Interviewer: The starting design is a nanobody against a DUF721 domain-containing protein from Gammaproteobacteria.

The target sequence is: MRNNSGLTPINYCFDSKDNNLPRILKHAAYLRELDRKFQSKLPLALRGLCSIANIRENLLVVICYSQLEASKVRMHSRVILQIIQQDFKITAKKLKIIIESS

The nanobody starts as: QVQLVESGGGLVQAGGSLRLSCGASGTIASFHRTGWYRQASGKQRELVASIGFGGIIRYADSVKGRFTISRDNAKNTVYLQMNSLKPEDTAVYYCKALRILGDELIRYWGQGTQVTVSS

This is the structural model for those sequences.
């Protein structure tokens, strides 16, 4: 936010999330880089089956694009969580899978 | 809000090429995934290609090796280069974007652009 007058610029009034836009972009950039590195650490059979959607306290959220891929990811949740913990030092003990089928 | 606008569709002979563009009114780098779907007359909409914010690309089997998806974050645009077009590629092509805000998965669709491949 570049304005230090104590007033939110008018261009943020139509989207309540605009006051958080720099933080949202920074978090997205972090997750983008994390996902890129995460994919390179996955066994080849698991690469590209999911993408990191978010990380919360003790929870890794991934998104898959089919039930088949989600089932494979779920079957290997222990390996996925071990990689996040060991290679990235992130304390995620549970995996949540969002399925975006279209 | 976010608007997606497709362009680059048209009529082309089989074997030809087209490049589709999807322009976004928001910052495309913040979208978790952006991609192209198509719907042929009388059929369900299907994935053609998508690219995640981390760079992971997905293609439908029917287009692998012929179509290439790419992203230009500076121009807020995602492209679909379509080579070696076949009559079976005839469809309305839609741009779709996914954004994740907190716990919410938000989907955005463009209005579509017609691609017609004649033999």
């Amino acid at each position: 936010m570049r304005n230090n007058s104590g007033l939110t610029p008018i261009n943020y009034c139509f989207d309540s999330k605009d006051n958080n836009l720099p933080r949202i972009l920074k978090h997205a950039a972090y997750l983008r880089e994390l996902d890129r590195k995460f994919q390179s650490k996955l066994p080849l059979a698991l690469r590209g089956l999911c993408s990191i959607a978010n990380i919360r306290e003790n929870l890794l959220v991934v998104i898959c694009y089919s039930q088949l891929e989600a089932s494979k990811v779920r079957m290997h949740s222990r390996v996925i969580l071990q990689i996040i913990q060991q290679d990235f030092k992130i304390t995620a003990k549970k995996l949540k899978i969002i399925i975006e089928s279209s | 809000q976010v608007q997606l606008v497709e362009s680059g569709g048209g009529l082309v002979q089989a074997g030809g090429s087209l490049r589709l563009s999807c322009g976004a009114s928001g910052t495309i780098a913040s979208f978790h995934r952006t991609g192209w779907y198509r719907q042929a007359s009388g059929k369900q909409r299907e994935l053609v290609a998508s690219i995640g914010f981390g760079g992971i690309i997905r293609y439908a089997d029917s287009v692998k090796g012929r179509f290439t998806i790419s992203r230009d974050n500076a121009k807020n645009t995602v492209y679909l280069q379509m080579n070696s077009l076949k009559p079976e590629d005839t469809a309305v092509y839609y741009c779709k974007a996914l954004r994740i805000l907190g716990d919410e998965l938000i989907r955005y669709w463009g209005q579509g652009t017609q691609v017609t491949v004649s033999s």

How does it sit?

Designer: Across the target's helices and strands, though every structure and outcome here is computed, not measured. Numbering runs sequentially along each chain, not by an antibody scheme. In CDR1, His32 hydrogen-bonds to the backbone of target Ile52. In CDR2, Phe53 rests on a helix and Arg58 pairs with target Glu69. CDR3 lies over the strands, with salt bridges to target Arg56 and Glu100.

Interviewer: Does F53I/R58T strengthen the nanobody's hold?

Designer: No, predicted binding gets weaker. Binder residue 53 trades target Leu31 for Ala28 while keeping Arg32. Thr58 loses arginine's contacts with target Gly48, Tyr65 and Glu69, and the pose shifts. Either change could be responsible, and the starting design remains the baseline.

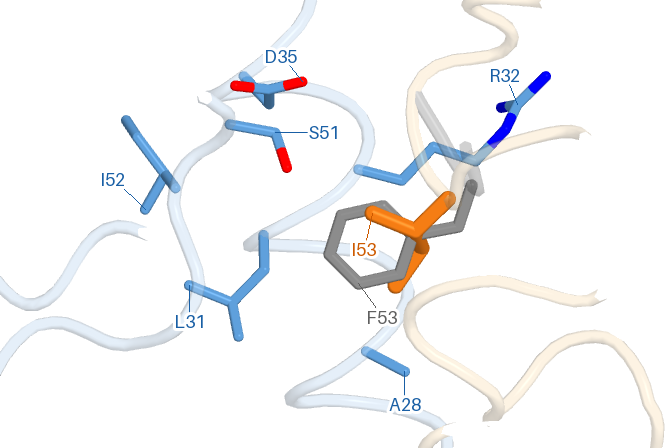
F53I near target Ala28, Leu31 and Arg32, with the old side chain gray, the new one orange and target residues blue. Only one of the repeated predictions is pictured each time, with dashes for its possible hydrogen bonds; the text goes by what most predictions agree on, which may be fewer bonds.

Interviewer: What is the net effect of S30T?

Designer: None is predicted. In CDR1, Ser30 only grazes target Leu25 and Ala28, whereas threonine, with its extra methyl, packs on Ile24. Other contacts come and go, including the binder's Leu101 leaving that same Ile24, so it looks like an even trade.

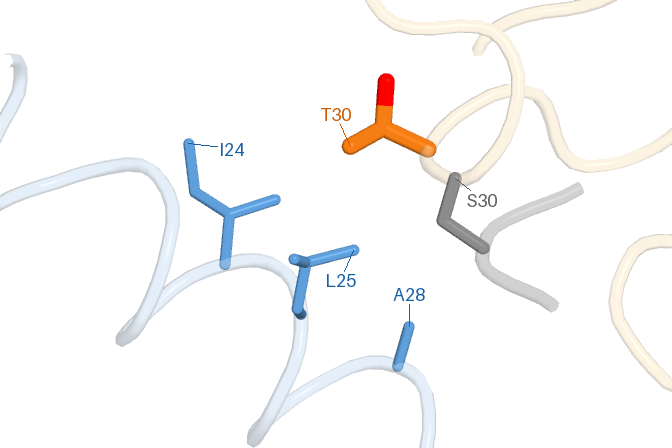
S30T beside target Ile24, Leu25 and Ala28.

Interviewer: Does binding survive S30T/R107L intact?

Designer: Yes, intact in the model. Thr30 again meets target Ile24, while Leu107 in CDR3 gives up arginine's salt bridge to target Glu100. The pose shifts and the binder's Arg33 pairs with that glutamate, which may compensate.

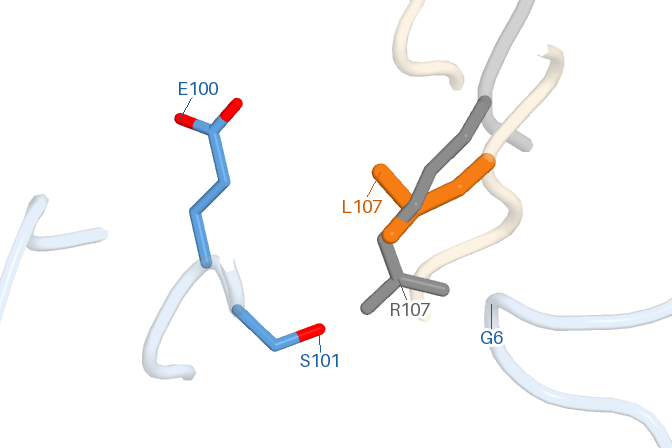
R107L near target Glu100 and Ser101.

Interviewer: Does R107L alone tighten the hold?

Designer: No, computed binding stays roughly where it was. Leucine hardly reaches target Glu100, and again the binder's Arg33 steps in. The glutamate seems able to take its positive partner from either loop.

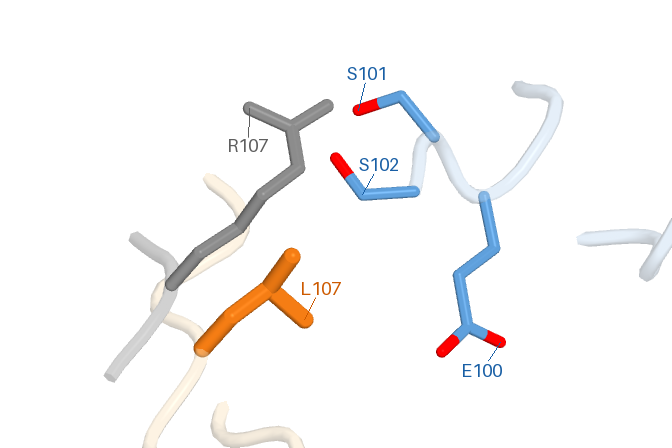
R107L with target Glu100, Ser101 and Ser102.

Interviewer: What does T27S do overall?

Designer: No net effect is expected. Losing a methyl reduces this CDR1 residue's packing on target Leu25 to a graze, and the pose shifts. That contact apparently contributes little.

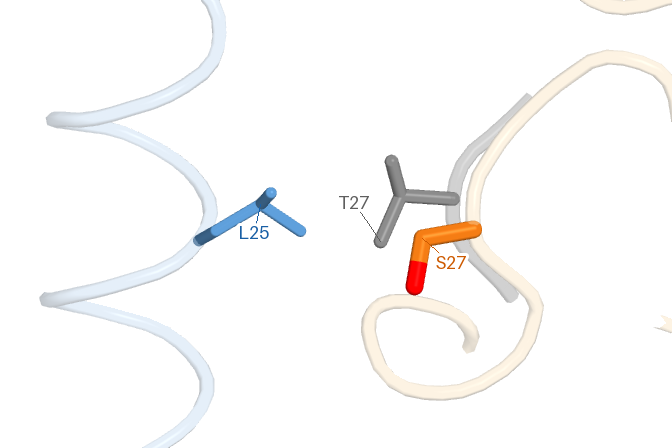
T27S next to target Leu25.

Interviewer: Does binding come through G54R/L98R intact?

Designer: No, it is predicted to weaken. Gly54 in CDR2 only skims a target helix, while arginine there forms a salt bridge with target Asp35 and a hydrogen bond with Ser51. Arg98 in CDR3 adds a salt bridge to target Glu100. But the pose shifts, and the binder's His32 loses its contacts with target Ser51 and Ile52. The new charge pairs may not repay the cost of fitting long side chains.

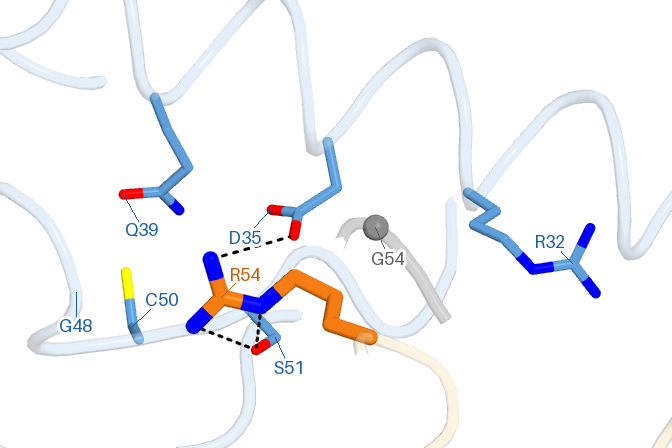
G54R among target Arg32, Asp35 and Ser51.

Interviewer: Does R33L/F53L strengthen the grip?

Designer: No, modelled binding is about the same. Leu33 still packs on target Tyr65 but cannot hydrogen-bond to it, and Leu53 only brushes the helix where phenylalanine lay. The binder's His32 moves its backbone bond from target Ile52 to Ala53 as the pose shifts. The contacts don't explain why these losses cost so little.

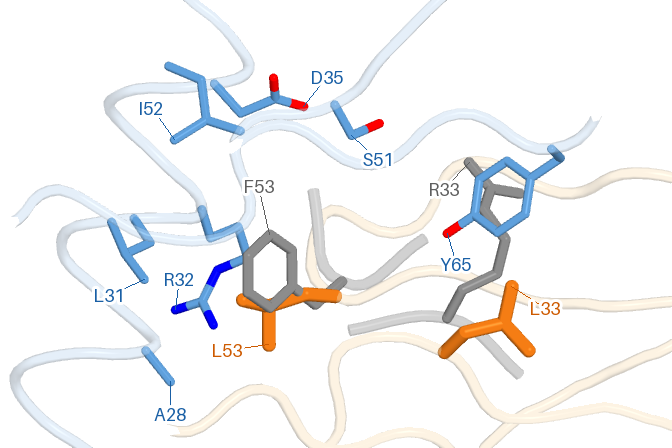
R33L/F53L with target Leu31, Arg32 and Tyr65.

Interviewer: What is the net effect of R58V?

Designer: A predicted loss. Arginine bonds to the backbone of target Gly48, packs on Tyr65 and pairs with Glu69. Valine, short and uncharged, merely grazes Gly48, and the pose shifts. This position seems to need reach, charge or both.

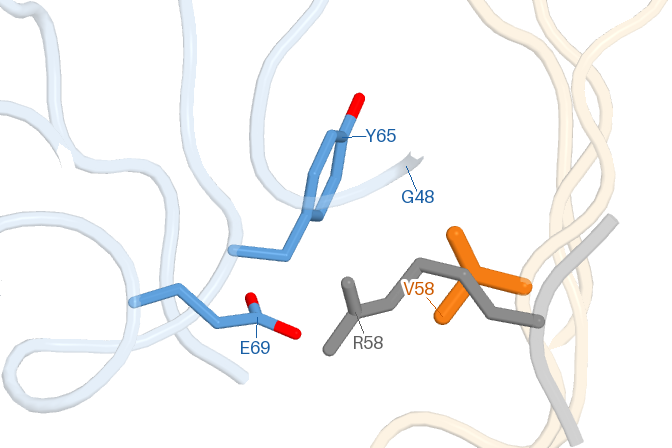
R58V with target Gly48, Tyr65 and Glu69.

Interviewer: Does binding survive I56T?

Designer: Yes, it is predicted to stay intact. This CDR2 residue goes from packing on target Gln39 to packing on Gly48, so a smaller, more polar side chain seems to serve as well.

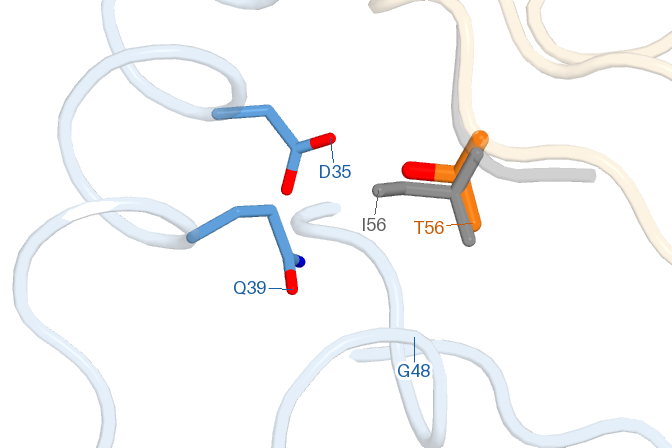
I56T near target Gln39 and Gly48.

Interviewer: Does R58Y give a firmer hold?

Designer: No, computed binding weakens. Tyrosine keeps the packing on target Tyr65 but loses the Gly48 hydrogen bond and the Glu69 salt bridge. The S30T mutant loses that hydrogen bond without penalty, so I infer that the charge pair matters most.

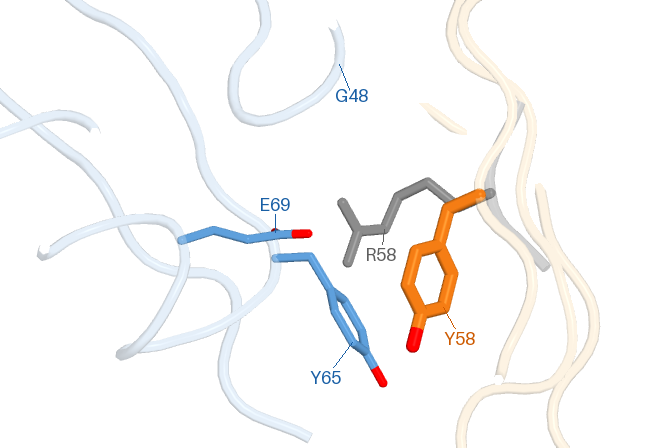
R58Y with target Gly48, Tyr65 and Glu69.

Interviewer: Where does I56Y leave binding overall?

Designer: Unchanged, by prediction. Like threonine, tyrosine trades target Gln39 for Gly48, this time with a shift in pose. The position appears tolerant of size. None of these changes has been carried forward.

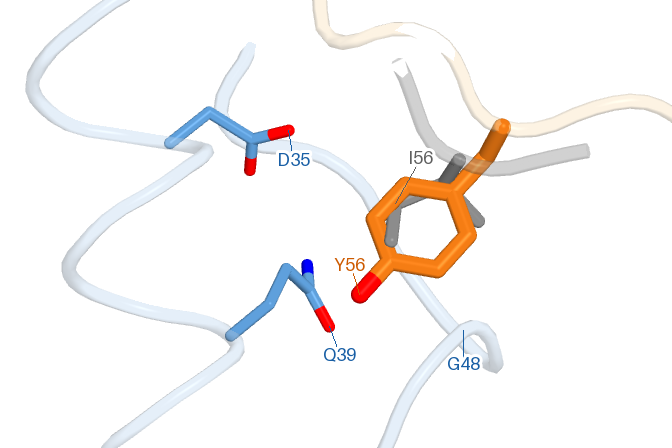
I56Y near target Gln39 and Gly48.

Interviewer: Does binding survive I100Y/G102Y intact?

Designer: Yes, and predicted binding improves. In CDR3, Ile100 packs only on target Ala53, whereas tyrosine also covers Asn54, Val61 and Ile98, a largely nonpolar strand surface suited to a broad ring. Tyr102 just brushes target Cys13 and Asn20. The pose shifts, with the binder's Arg33 leaving target Tyr65 for Glu100. The contacts point toward Tyr100, but the changes come together, and both enter the new baseline.

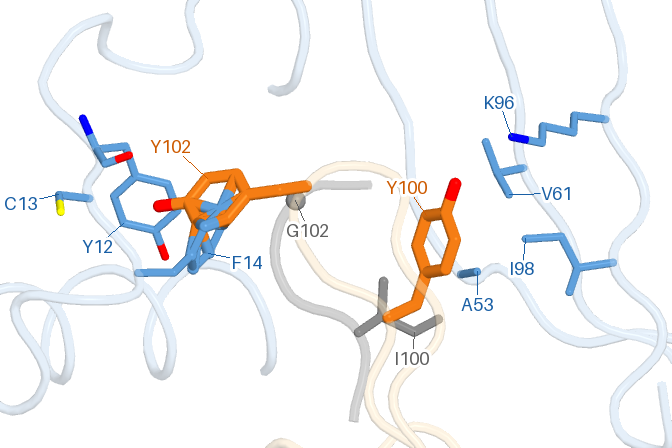
I100Y/G102Y with target Cys13, Ala53, Val61 and Ile98.

Interviewer: Does Y100V strengthen that baseline's hold?

Designer: No, modelled binding gets weaker. Valine reaches only target Ala53, and the shifted pose also costs the binder's Lys96 its salt bridge to target Glu100. Tyr102 is still present, so Tyr100 matters in its own right, probably by spanning the strands.

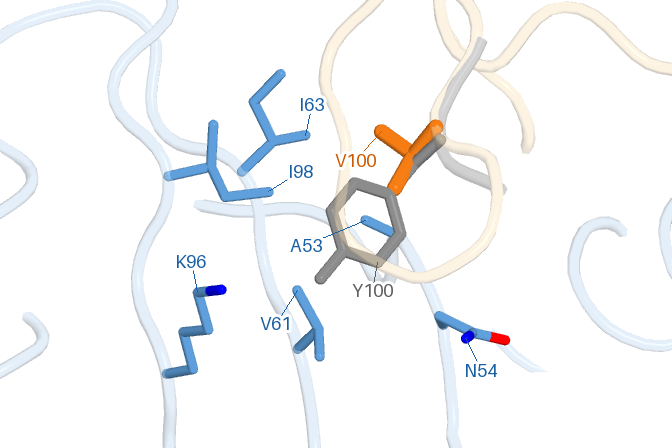
Y100V over target Ala53, Asn54, Val61 and Ile98.

Interviewer: What is the net effect of G54S?

Designer: A large predicted gain. Where glycine barely meets the helix, serine hydrogen-bonds to target Asp35 and packs against it and Arg36. Arginine also reached Asp35, but in a mutant whose pose shifted. Serine's small hydroxyl seems to supply a partner without disturbing anything else. G54S joins the baseline.

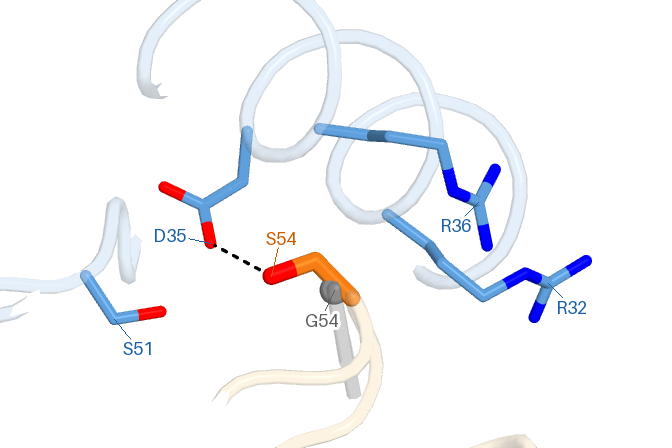
G54S beside target Arg32, Asp35 and Arg36.

Interviewer: Does binding withstand Y100N/L105F?

Designer: No, it is expected to weaken. Asn100 swaps the ring's broad packing for a hydrogen bond to the backbone of target Ala53. Nearby in CDR3, Phe105 packs on target Ala53, Ile63 and Ile98, improving on leucine's light touch. But the pose shifts, and the binder's His32 loses its packing on Ala53 and Ile63. Phenylalanine may crowd it out, or may simply fail to replace tyrosine.

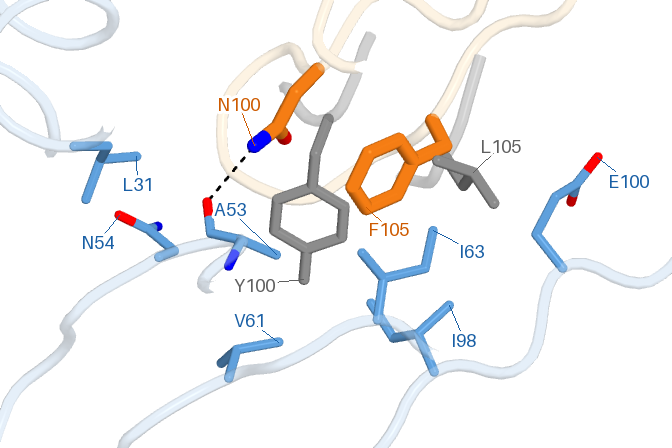
Y100N/L105F with target Ala53, Ile63 and Ile98.

Interviewer: Does S30R/Y100F strengthen the hold?

Designer: No, predicted binding gets far weaker. The binder's Arg30 only grazes target Leu21 and Leu25. Phe100 keeps target Ala53 and Ile98 but trades Asn54 and Val61 for Ile63, and framework Leu47 leaves target Tyr65. A charge beside leucines could hurt, as could losing the hydroxyl, but the contacts don't explain so large a drop.

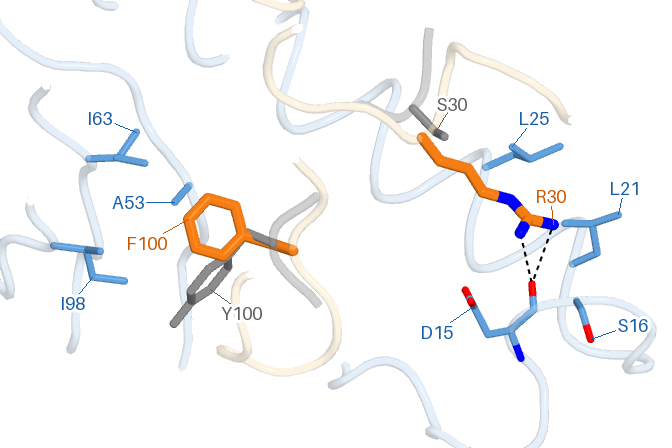
S30R/Y100F with target Leu21, Leu25, Ala53, Ile63 and Ile98.

Interviewer: What is the overall result of I56L/D103P?

Designer: A net loss in computed binding. Leu56 packs on target Gln39 and Gly48, just as isoleucine does in this baseline. In CDR3, Pro103 drops aspartate's salt bridge to target Arg56 and finds no lasting contact. That is the likelier cause, though proline may also constrain the loop.

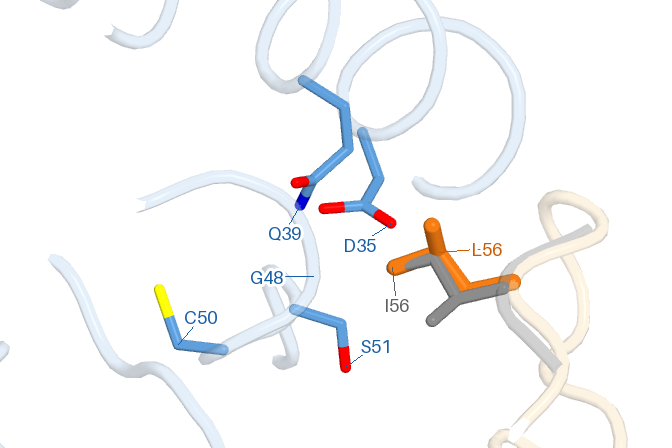
I56L near target Gln39 and Gly48.

Interviewer: Does binding survive I56Q/D103Y intact?

Designer: No, it weakens in the model. Gln56 gains a hydrogen bond to target Gln39 but leaves Gly48. Tyr103 packs on target Arg56 without pairing with its charge. Both mutants lacking Asp103 fare worse, which suggests the salt bridge matters, although each also alters binder position 56.

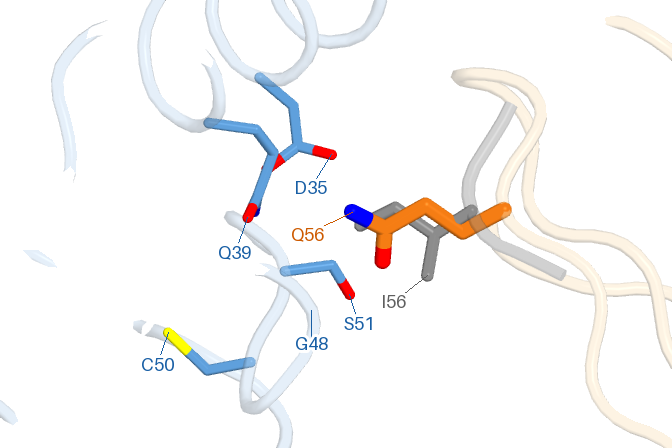
I56Q near target Gln39 and Gly48.

Interviewer: Does R33K improve the hold?

Designer: No, predicted binding gets weaker. In this baseline, Arg33 only brushes target Glu100, while lysine packs on Tyr65. The binder's neighboring His32 loses its hydrogen bonds to target Ser51 and Ile52, gaining one to Ala53. That indirect effect may be the cost, although R33L/F53L tolerates a similar rearrangement on the starting design.

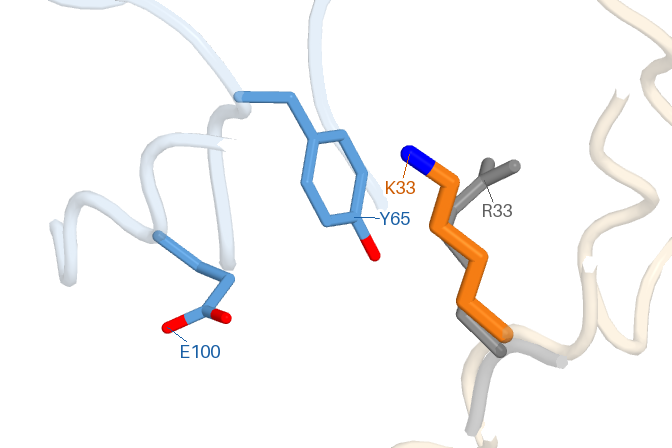
R33K with target Tyr65 and Glu100.

Interviewer: Which design comes out best?

Designer: The one carrying G54S/I100Y/G102Y. It is predicted to bind far better than the start, with a confidently modelled interface.

Its sequence is: QVQLVESGGGLVQAGGSLRLSCGASGTIASFHRTGWYRQASGKQRELVASIGFSGIIRYADSVKGRFTISRDNAKNTVYLQMNSLKPEDTAVYYCKALRYLYDELIRYWGQGTQVTVSS

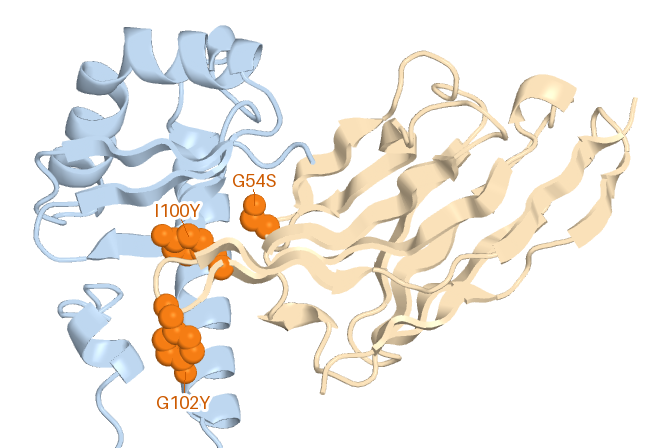
The final complex, with the target pale blue, the binder pale orange and side chains that differ from the start as orange spheres.

Interviewer: So what does this target want from a binder?

Designer: The predictions favor a small hydrogen-bonding serine at binder position 54, facing target Asp35, and a tyrosine at 100, spread over target Ala53, Asn54, Val61 and Ile98. They favor Arg58 opposite target Glu69 and, less certainly, Asp103 opposite target Arg56. The binder's His32 sits against the strand around target Ser51 and seems worth leaving undisturbed, along with Arg33 beside it. Tyr102 is carried along with no separate evidence of benefit.

Binder positions 27, 56 and 107 look forgiving, at least in the starting design. The predictions argue against removing the charge at 58 or 103, shrinking the side chain at 100, or adding long arginines just to collect salt bridges. Extra contacts appear to help only when they fit the rest of the interface.